Design review of a nanobody against a DinB superfamily protein

The target was a DinB superfamily protein from Pseudonocardiales, possibly a single domain of the full protein.

Target sequence: MGDDDVDLPEPPSAKAITALLREARSLSRRADKLSSTAAAVDDPTTQQLTAEACASMEQLVHHLMLLERQAQRGERSADRRR

The site covered two helical stretches of the target. One presented L21, R22, R25, S28, R29 and D32, and was rich in positive charge. The other ran from A55 to S77 and included the polar E58, Q59, H62 and R69 and the hydrophobic V61, M65 and L66.

The binder was a nanobody of 122 residues, starting from this sequence: QVQLQESGGGLVQAGGSLRLSCAVSGSDVSKYIVGWYRQAPGKQREFVASILRSGKTYYRDSVKGRFTISRDNAKNTVYLQMNSLKPEDTAVYYCNAPDPFYDDDESEYDYWGQGTQVTVSS

Co-folded model of the target and the binder:
């Protein structure tokens, strides 16, 4: 008998991506607060490292937003006229 | 309330250039990740370019090297400079400004403009 029943991987669901995006936004918000506070610290290395942390979290949020929108395309195909 | 207004679309020959503008009112543009998306007839809306609050930029592969996104905080406006235009760039272009800090919403802080038509003739 054939054993060709291969379960194809499901694409990431919008729901799973949205949950991760929510957490990533929370982390990005906290990183921004650190960066704002670090502006008062007279130490260039501290300011640079907090700015890099902020930028990294923002990049993650951006990537997750793009993934979420891609996953939602099927939902909007039937409603593409708005 | 935050509003986005696109302008600068039009008809252009292949190889030509256009600059789109996304003017933001009701908030500072610097608070948002601002992106350009496009939708051709019968196709899904697709990502084109974005500029993060840090100033870092991202591009879809097919426009990289031809399109440049930039931000002018004094004018509260984001631009998309489109060079070496091709017929496949023909679409309605939308400006988008989600709030990256948003923690309490479904979609109310995902702002979109009305779109501007770009048509590239061969």
């Amino acid at each position: 008998m054939g054993d060709d029943d291969v379960d194809l991987p499901e694409p990431p669901s919008a729901k799973a991506i949205t949950a991760l995006l929510r957490e990533a936004r929370s982390l990005s918000r906290r990183a921004d607060k650190l960066s704002s506070t670090a502006a008062a610290v007279d130490d260039p290395t501290t300011q640079q490292l907090t700015a890099e942390a902020c930028a990294s979290m923002e990049q993650l949020v951006h990537h997750l937003m793009l993934l979420e929108r891609q996953a939602q395309r099927g939902e909007r195909s039937a409603d593409r006229r708005r | 309330q935050v509003q986005l207004q696109e302008s600068g679309g039009g008809l252009v020959q292949a190889g030509g250039s256009l600059r789109l503008s996304c003017a933001v009112s009701g908030s500072d543009v610097s608070k948002y990740i601002v992106g350009w998306y496009r939708q051709a007839p019968g196709k899904q809306r697709e990502f084109v370019a974005s500029i993060l609050r840090s100033g870092k930029t991202y591009y879809r592969d097919s426009v990289k090297g031809r399109f440049t996104i930039s931000r002018d905080n004094a004018k509260n406006t984001v631009y998309l400079q489109m060079n070496s235009l091709k017929p496949e760039d023909t679409a309605v272009y939308y400006c988008n400004a989600p709030d990256p800090f948003y923690d309490d919403d479904e979609s109310e802080y995902d702002y979109w403009g009305q779109g501007t038509q770009v048509t590239v003739s061969s």

Numbering is sequential along each chain and follows no antibody scheme. All structures were computed, as was every judgment of whether binding rose, fell or held, and nothing was measured. Each variant was built on and compared with the best design so far, called the reference. All substitutions were in the binder.

After D99Q in CDR3, the binder was predicted to hold the target about as tightly as the reference did. Both residues hydrogen-bonded to target R25 through the backbone, which probably explains why the side chain mattered little. The starting design remained the reference.

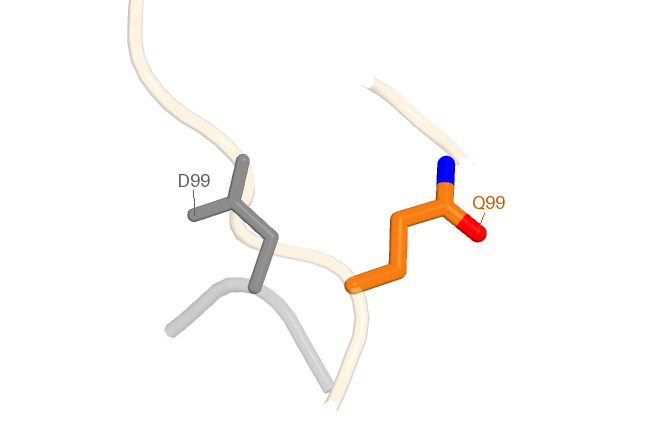
D99Q is shown with the old side chain in gray and the new in orange; target residues are blue in these close-ups, but none is near enough to be drawn here. Dashes in these pictures mark polar contacts in a single prediction; the discussion ignores those that don't recur across predictions.

Together, S54A and Y58I in CDR2 and D110E in CDR3 were predicted to make the nanobody bind no differently. A54 lost the side-chain hydrogen bond to target E58 but kept the backbone one. I58 gave up a hydrogen bond to target Q59 while still resting against target H62, and E110 preserved the salt bridge to target R69. The lost bonds seemed dispensable in this combination, which was not kept.

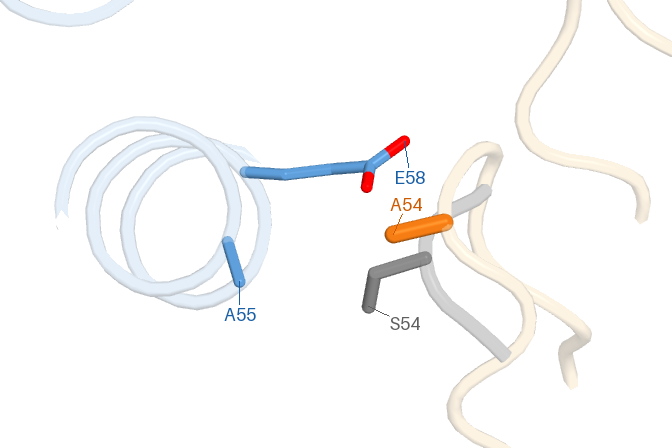
S54A is shown with target A55 and E58.

Introducing F101L in CDR3 brought an improvement in predicted binding. Like phenylalanine, leucine lay against target S28, R29 and D32, and it added a backbone hydrogen bond to R29. The smaller side chain may have let the loop settle closer to the helix. This variant became the reference.

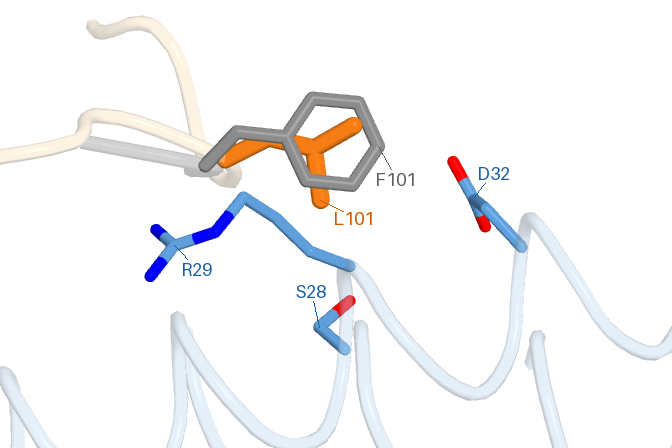
F101L is shown with target S28, R29 and D32.

Versus that reference, the D103T variant was predicted to be the weaker binder. D103 in CDR3 had formed a salt bridge with target R29, whereas the neutral threonine only grazed it, and binder L101 also lost contact with target S28. The negative charge appeared useful beside this arginine-rich helix, and D103 stayed.

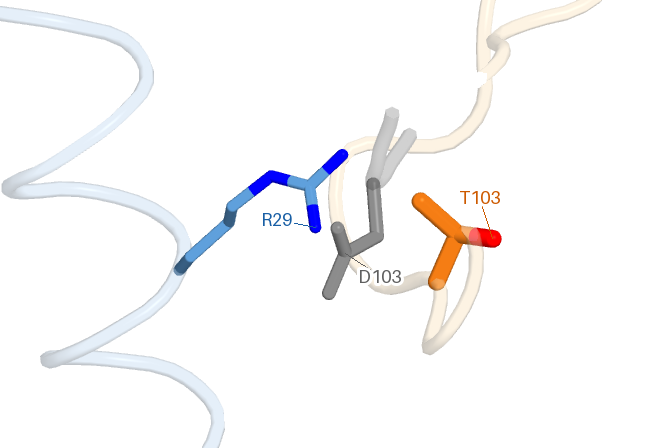
D103T is shown with target R29, the old binder laid onto the new pose.

R53T in CDR2 greatly weakened predicted binding. The arginine had made salt bridges with target D32 and E58, linking the two helical stretches, and had a backbone hydrogen bond to E58. With threonine, the complex could not be modelled reliably. Losing the charge pairs was a plausible cause in this background, but there were no new contacts to inspect. The variant was dropped.

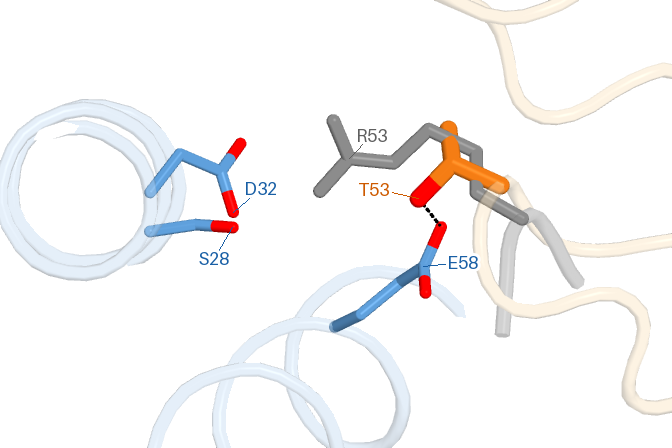
R53T is shown with target S28, D32 and E58.

The expected effect on affinity of R53T combined with P98Y and E106D in CDR3 was strongly beneficial. T53 now sat against target E58 and hydrogen-bonded to it through both backbone and side chain. Y98 kept proline's contact with target M65 and reached across to hydrogen-bond with target R25, to which binder Y102 also gained a backbone bond. Position 106 had no lasting target contact before or after. Since R53T alone had fared so poorly, its effect evidently depended on its partners. Tyrosine may have supplied a new link between the helices, though no variant isolated it. All three substitutions entered the reference.

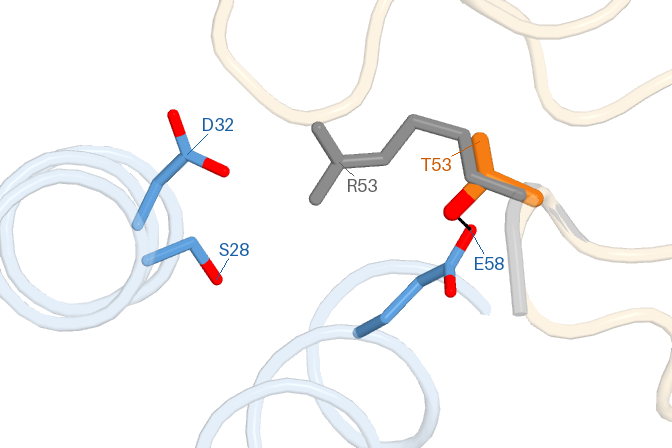
R53T is shown with target S28, D32 and E58.

After N96R, P100K and L101W in CDR3, the binder was predicted to grip the target more loosely than the new reference did. K100 gained salt bridges with target D32 and E58, and W101 hydrogen-bonded to target R25 and D32. However, binder positions 37 and 96 lost their hydrogen bonds to target R69, Y98 lost its bond to target R25, and positions 101 and 102 lost their backbone bonds to target R29. The new charge pairs apparently did not make up for this, and the set was discarded.

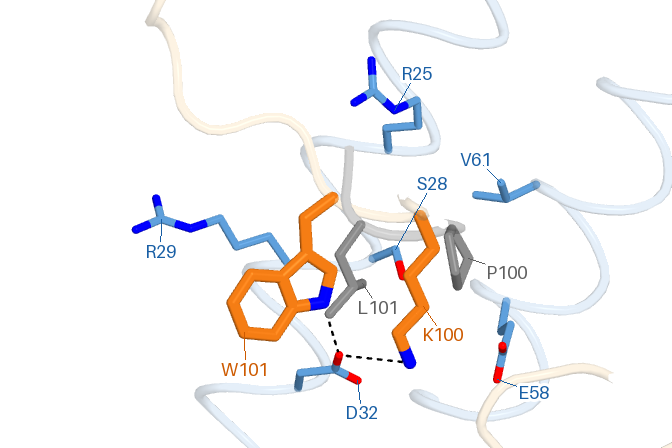
L101W and P100K are shown with target R25, S28, R29, D32, E58 and V61.

I33R in CDR1, together with Y58H and Y98A, was predicted to make the nanobody bind far worse. No trustworthy binding arrangement emerged. In the reference, binder I33 and Y58 both touched target H62, while Y98 spanned target R25 and M65. Putting a charge at position 33 while shrinking both tyrosines may have disrupted the middle of the interface, but the effects could not be separated. None was retained.

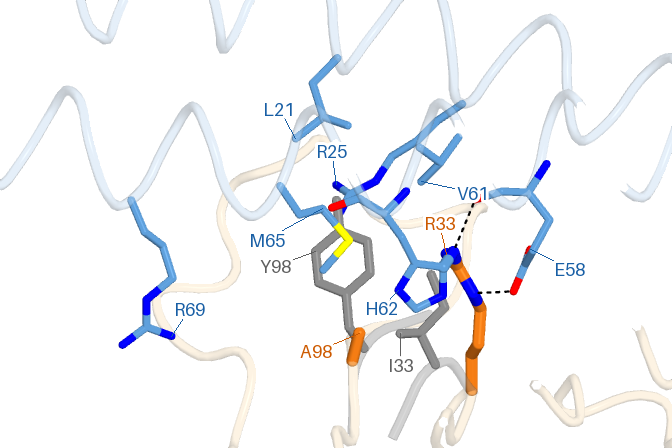
I33R and Y98A are shown with target L21, R25, E58, V61, H62, M65 and R69.

Introducing Y102W in CDR3 produced no real shift in predicted binding. Tryptophan kept the backbone hydrogen bonds to target R25 and R29 and lay against R25 as tyrosine had. Either flat ring seemed able to cover the arginine, and Y102 stayed.

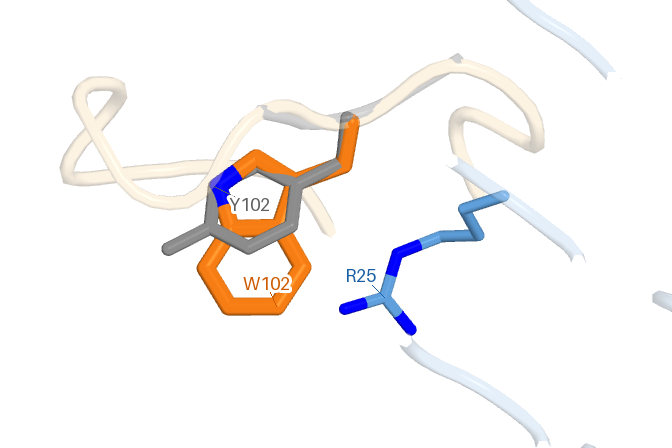
Y102W is shown with target R25.

Versus the reference, the variant with I33W, N96R and Y102G was predicted to be a much weaker binder. W33 added contacts with target V61 and M65, but binder S50 and L52 lost packing against target H62 and Q59, respectively, which suggested crowding. G102 kept its backbone bonds but had no side chain to cover target R25. With R96, the hydrogen bonds from binder positions 37 and 96 to target R69 again disappeared, perhaps because the two arginines repelled each other. The reference was unchanged.

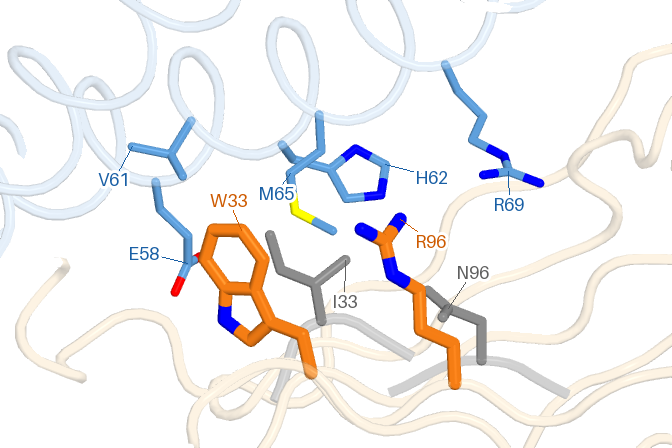
I33W and N96R are shown with target E58, V61, H62, M65 and R69.

K56N in CDR2 left predicted binding essentially as it was. Lysine had leaned on target Q59, while the shorter asparagine only brushed target A55. Binder Y58 picked up contact with Q59, possibly compensating. K56 was retained.

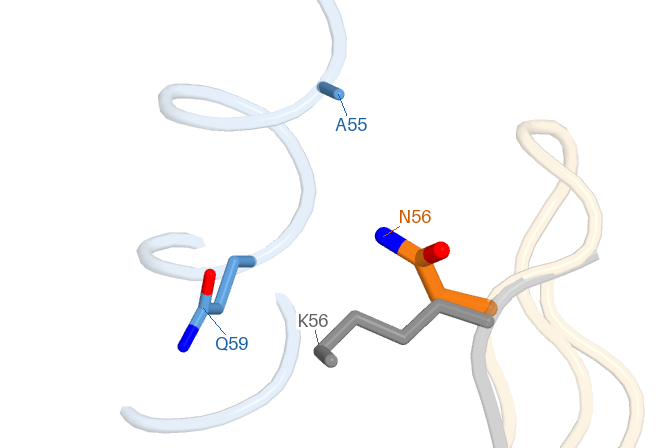
K56N is shown with target A55 and Q59.

The expected effect on affinity of P100T in CDR3 was detrimental. Proline had made only glancing contact with target R25, S28, E58 and V61. Threonine sat more firmly against V61, yet binder L101 lost its backbone hydrogen bond to target R29. Proline's rigid ring may have held the loop in shape for that bond, and P100 stayed.

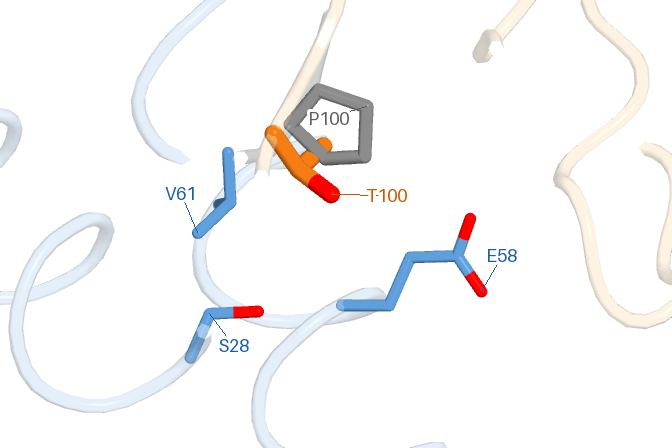
P100T is shown with target S28, E58 and V61.

After I33L, S50L and Y58S, the binder was predicted to hold the target far more loosely than the reference did. L33 and S58 no longer touched target H62, and L50 in CDR2 touched it but could not make serine's hydrogen bond. The binder shifted on the target, with L52 leaving H62 and S54 losing its backbone bond to target E58. Framework Y37 and F47 gained contacts with H62, but the original fit around the histidine seemed to matter more. The set was not kept.

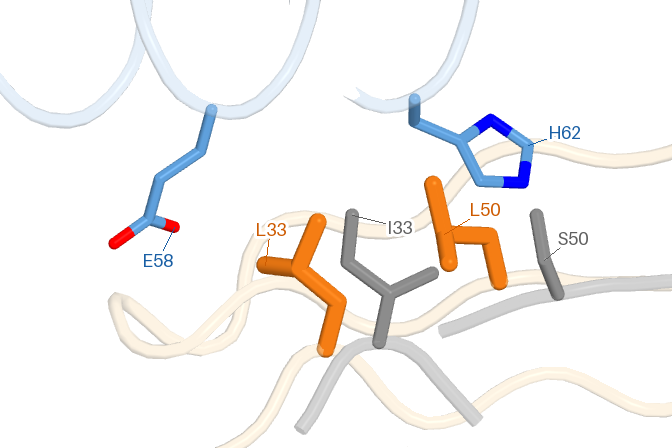
I33L and S50L are shown with target E58 and H62.

Y58S, N96Q and D104Q together were predicted to make the nanobody bind much worse. S58 again fell short of target H62, the longer Q96 lost the hydrogen bond to target R69, and the neutral Q104 in CDR3 lost the salt bridge to target R22. Each removed an interaction, so the decline could not be assigned to any one. The variant was dropped.

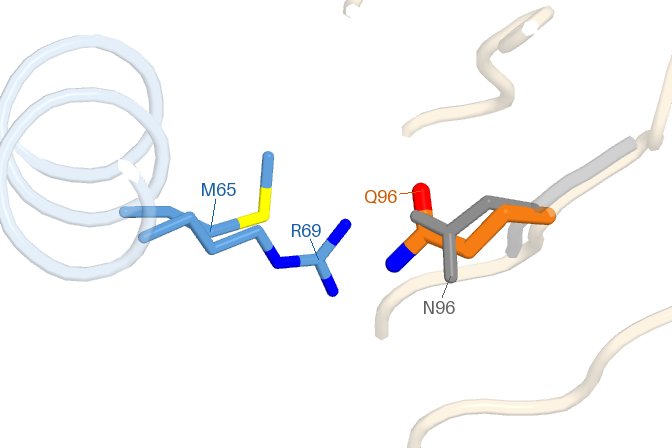
N96Q is shown with target M65 and R69.

Introducing D104E alone gave no appreciable shift in predicted binding. Glutamate kept the charge but made no persistent target contact, so the salt bridge to target R22 was apparently expendable. This pointed toward the other two substitutions in the preceding variant, although a nearby negative charge might still have helped. D104 stayed.

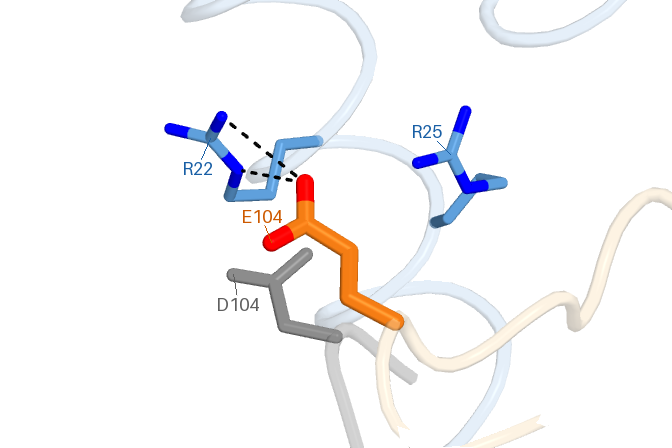
D104E is shown with target R22 and R25.

Versus the reference, the variant with K56H, Y98A and L101H was predicted to be the weaker binder. H56 gained a hydrogen bond to target Q59, and H101 added one to target S28 while keeping leucine's contacts. A98 still touched target M65, but the bonds from binder positions 98 and 102 to target R25 were gone. This fitted a role for Y98 in securing R25 without proving it. The reference stood.

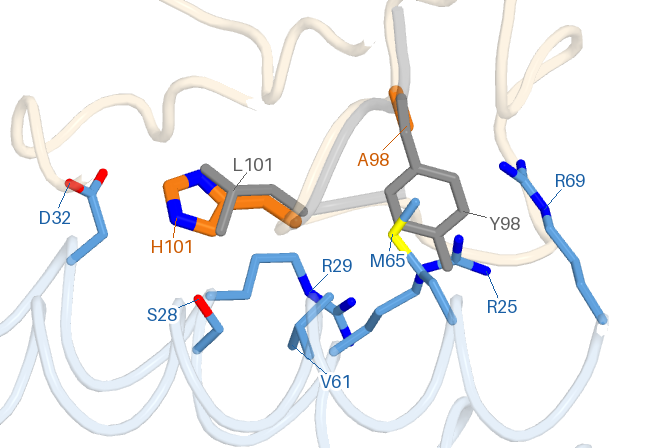
L101H and Y98A are shown with target R25, S28, R29, D32, V61, M65 and R69.

S50Y in the binder sharply weakened predicted binding. Serine had fitted against target H62 and hydrogen-bonded to it, and with tyrosine no dependable placement of the binder was found. As the earlier leucine had hinted, there was probably little room here for a large side chain. S50 stayed.

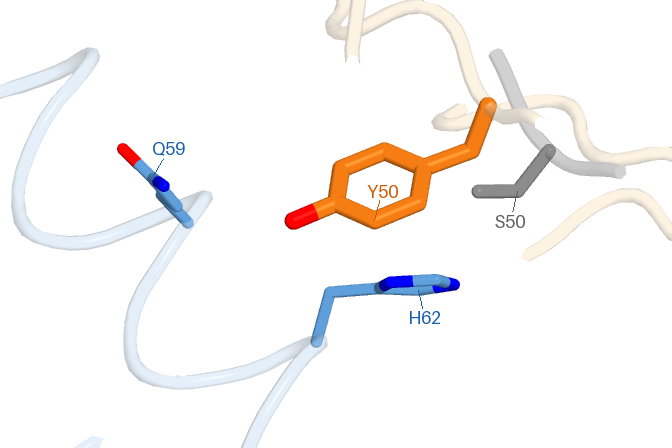
S50Y is shown with target Q59 and H62.

The expected effect on affinity of T53R, L101W and D104V together was detrimental. The restored R53 did not recover its salt bridges and lacked threonine's side-chain bond to target E58. W101 hydrogen-bonded to target R25 and S28 but lost the backbone bond to target R29, and V104 made no lasting target contact. Binder Y102 also lost its bond to R25, so the bulky tryptophan may have displaced the loop. None was carried forward.

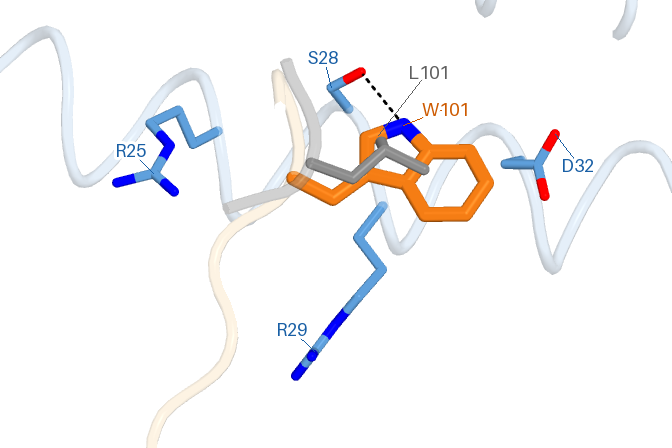
L101W is shown with target R25, S28, R29 and D32.

After P100V, the binder was predicted to hold the target more loosely than the reference did. Valine made closer contact with target E58 and V61, but binder L101 again lost its backbone hydrogen bond to target R29. The parallel with threonine supported the inference that proline served mainly to shape the loop. P100 was retained.

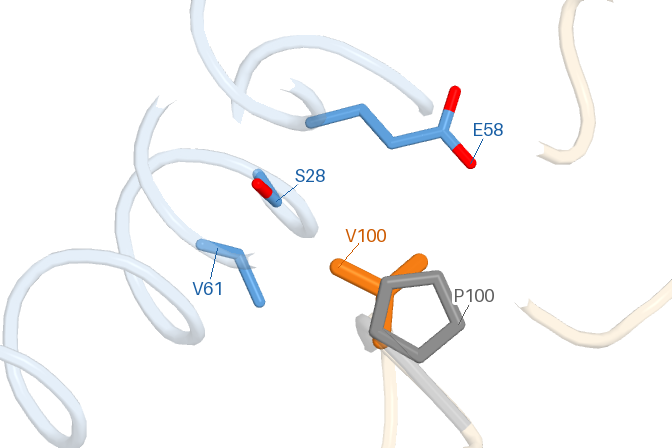
P100V is shown with target S28, E58 and V61.

The best design overall carried R53T, P98Y, F101L and E106D. It was predicted to bind far better than the starting nanobody, with moderate confidence in the modelled interface.

Final sequence: QVQLQESGGGLVQAGGSLRLSCAVSGSDVSKYIVGWYRQAPGKQREFVASILTSGKTYYRDSVKGRFTISRDNAKNTVYLQMNSLKPEDTAVYYCNAYDPLYDDDDSEYDYWGQGTQVTVSS

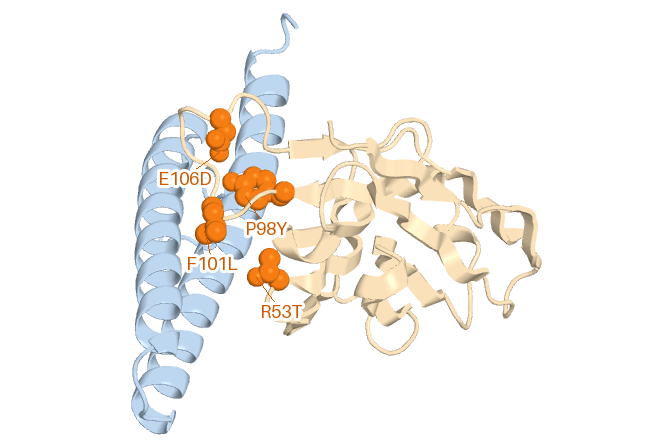
The final complex is shown with the target in pale blue, the binder in pale orange and the side chains that differ from the start as orange spheres.

Against the target's arginine-rich helix, the predictions favored a CDR3 that offered backbone hydrogen bonds to R25 and R29. In the binder, that meant proline at 100, leucine in preference to phenylalanine at 101, and an acidic side chain at 103 to pair with target R29. Tyrosine and tryptophan served equally at 102. Tyrosine at 98 spanned target R25 and M65, and threonine at 53 bonded to target E58, but these were favored only as a set with E106D.

On the other helix, the predictions favored a close fit around target H62, with a small hydrogen-bonding serine at binder position 50, flanked by I33, L52 and a sizeable side chain such as tyrosine or isoleucine at 58. Binder Y37 and F47 covered target L66, while Y37, N96 and an acid at 110 engaged target R69. The evidence for positions 33, 58 and 96 came only from combined substitutions, and Y37, F47 and L52 were never varied. Positions 54, 56, 99 and 104 tolerated modest changes.

The predictions disfavored bulk at binder position 50, replacing P100, removing the charge at 103, and making R53T on its own. Combinations containing arginine or glutamine at 96, serine at 58, alanine at 98 or tryptophan at 101 also fared poorly. New contacts generally brought no predicted gain when they came at the cost of the hydrogen bonds to target R25, R29, H62 or R69.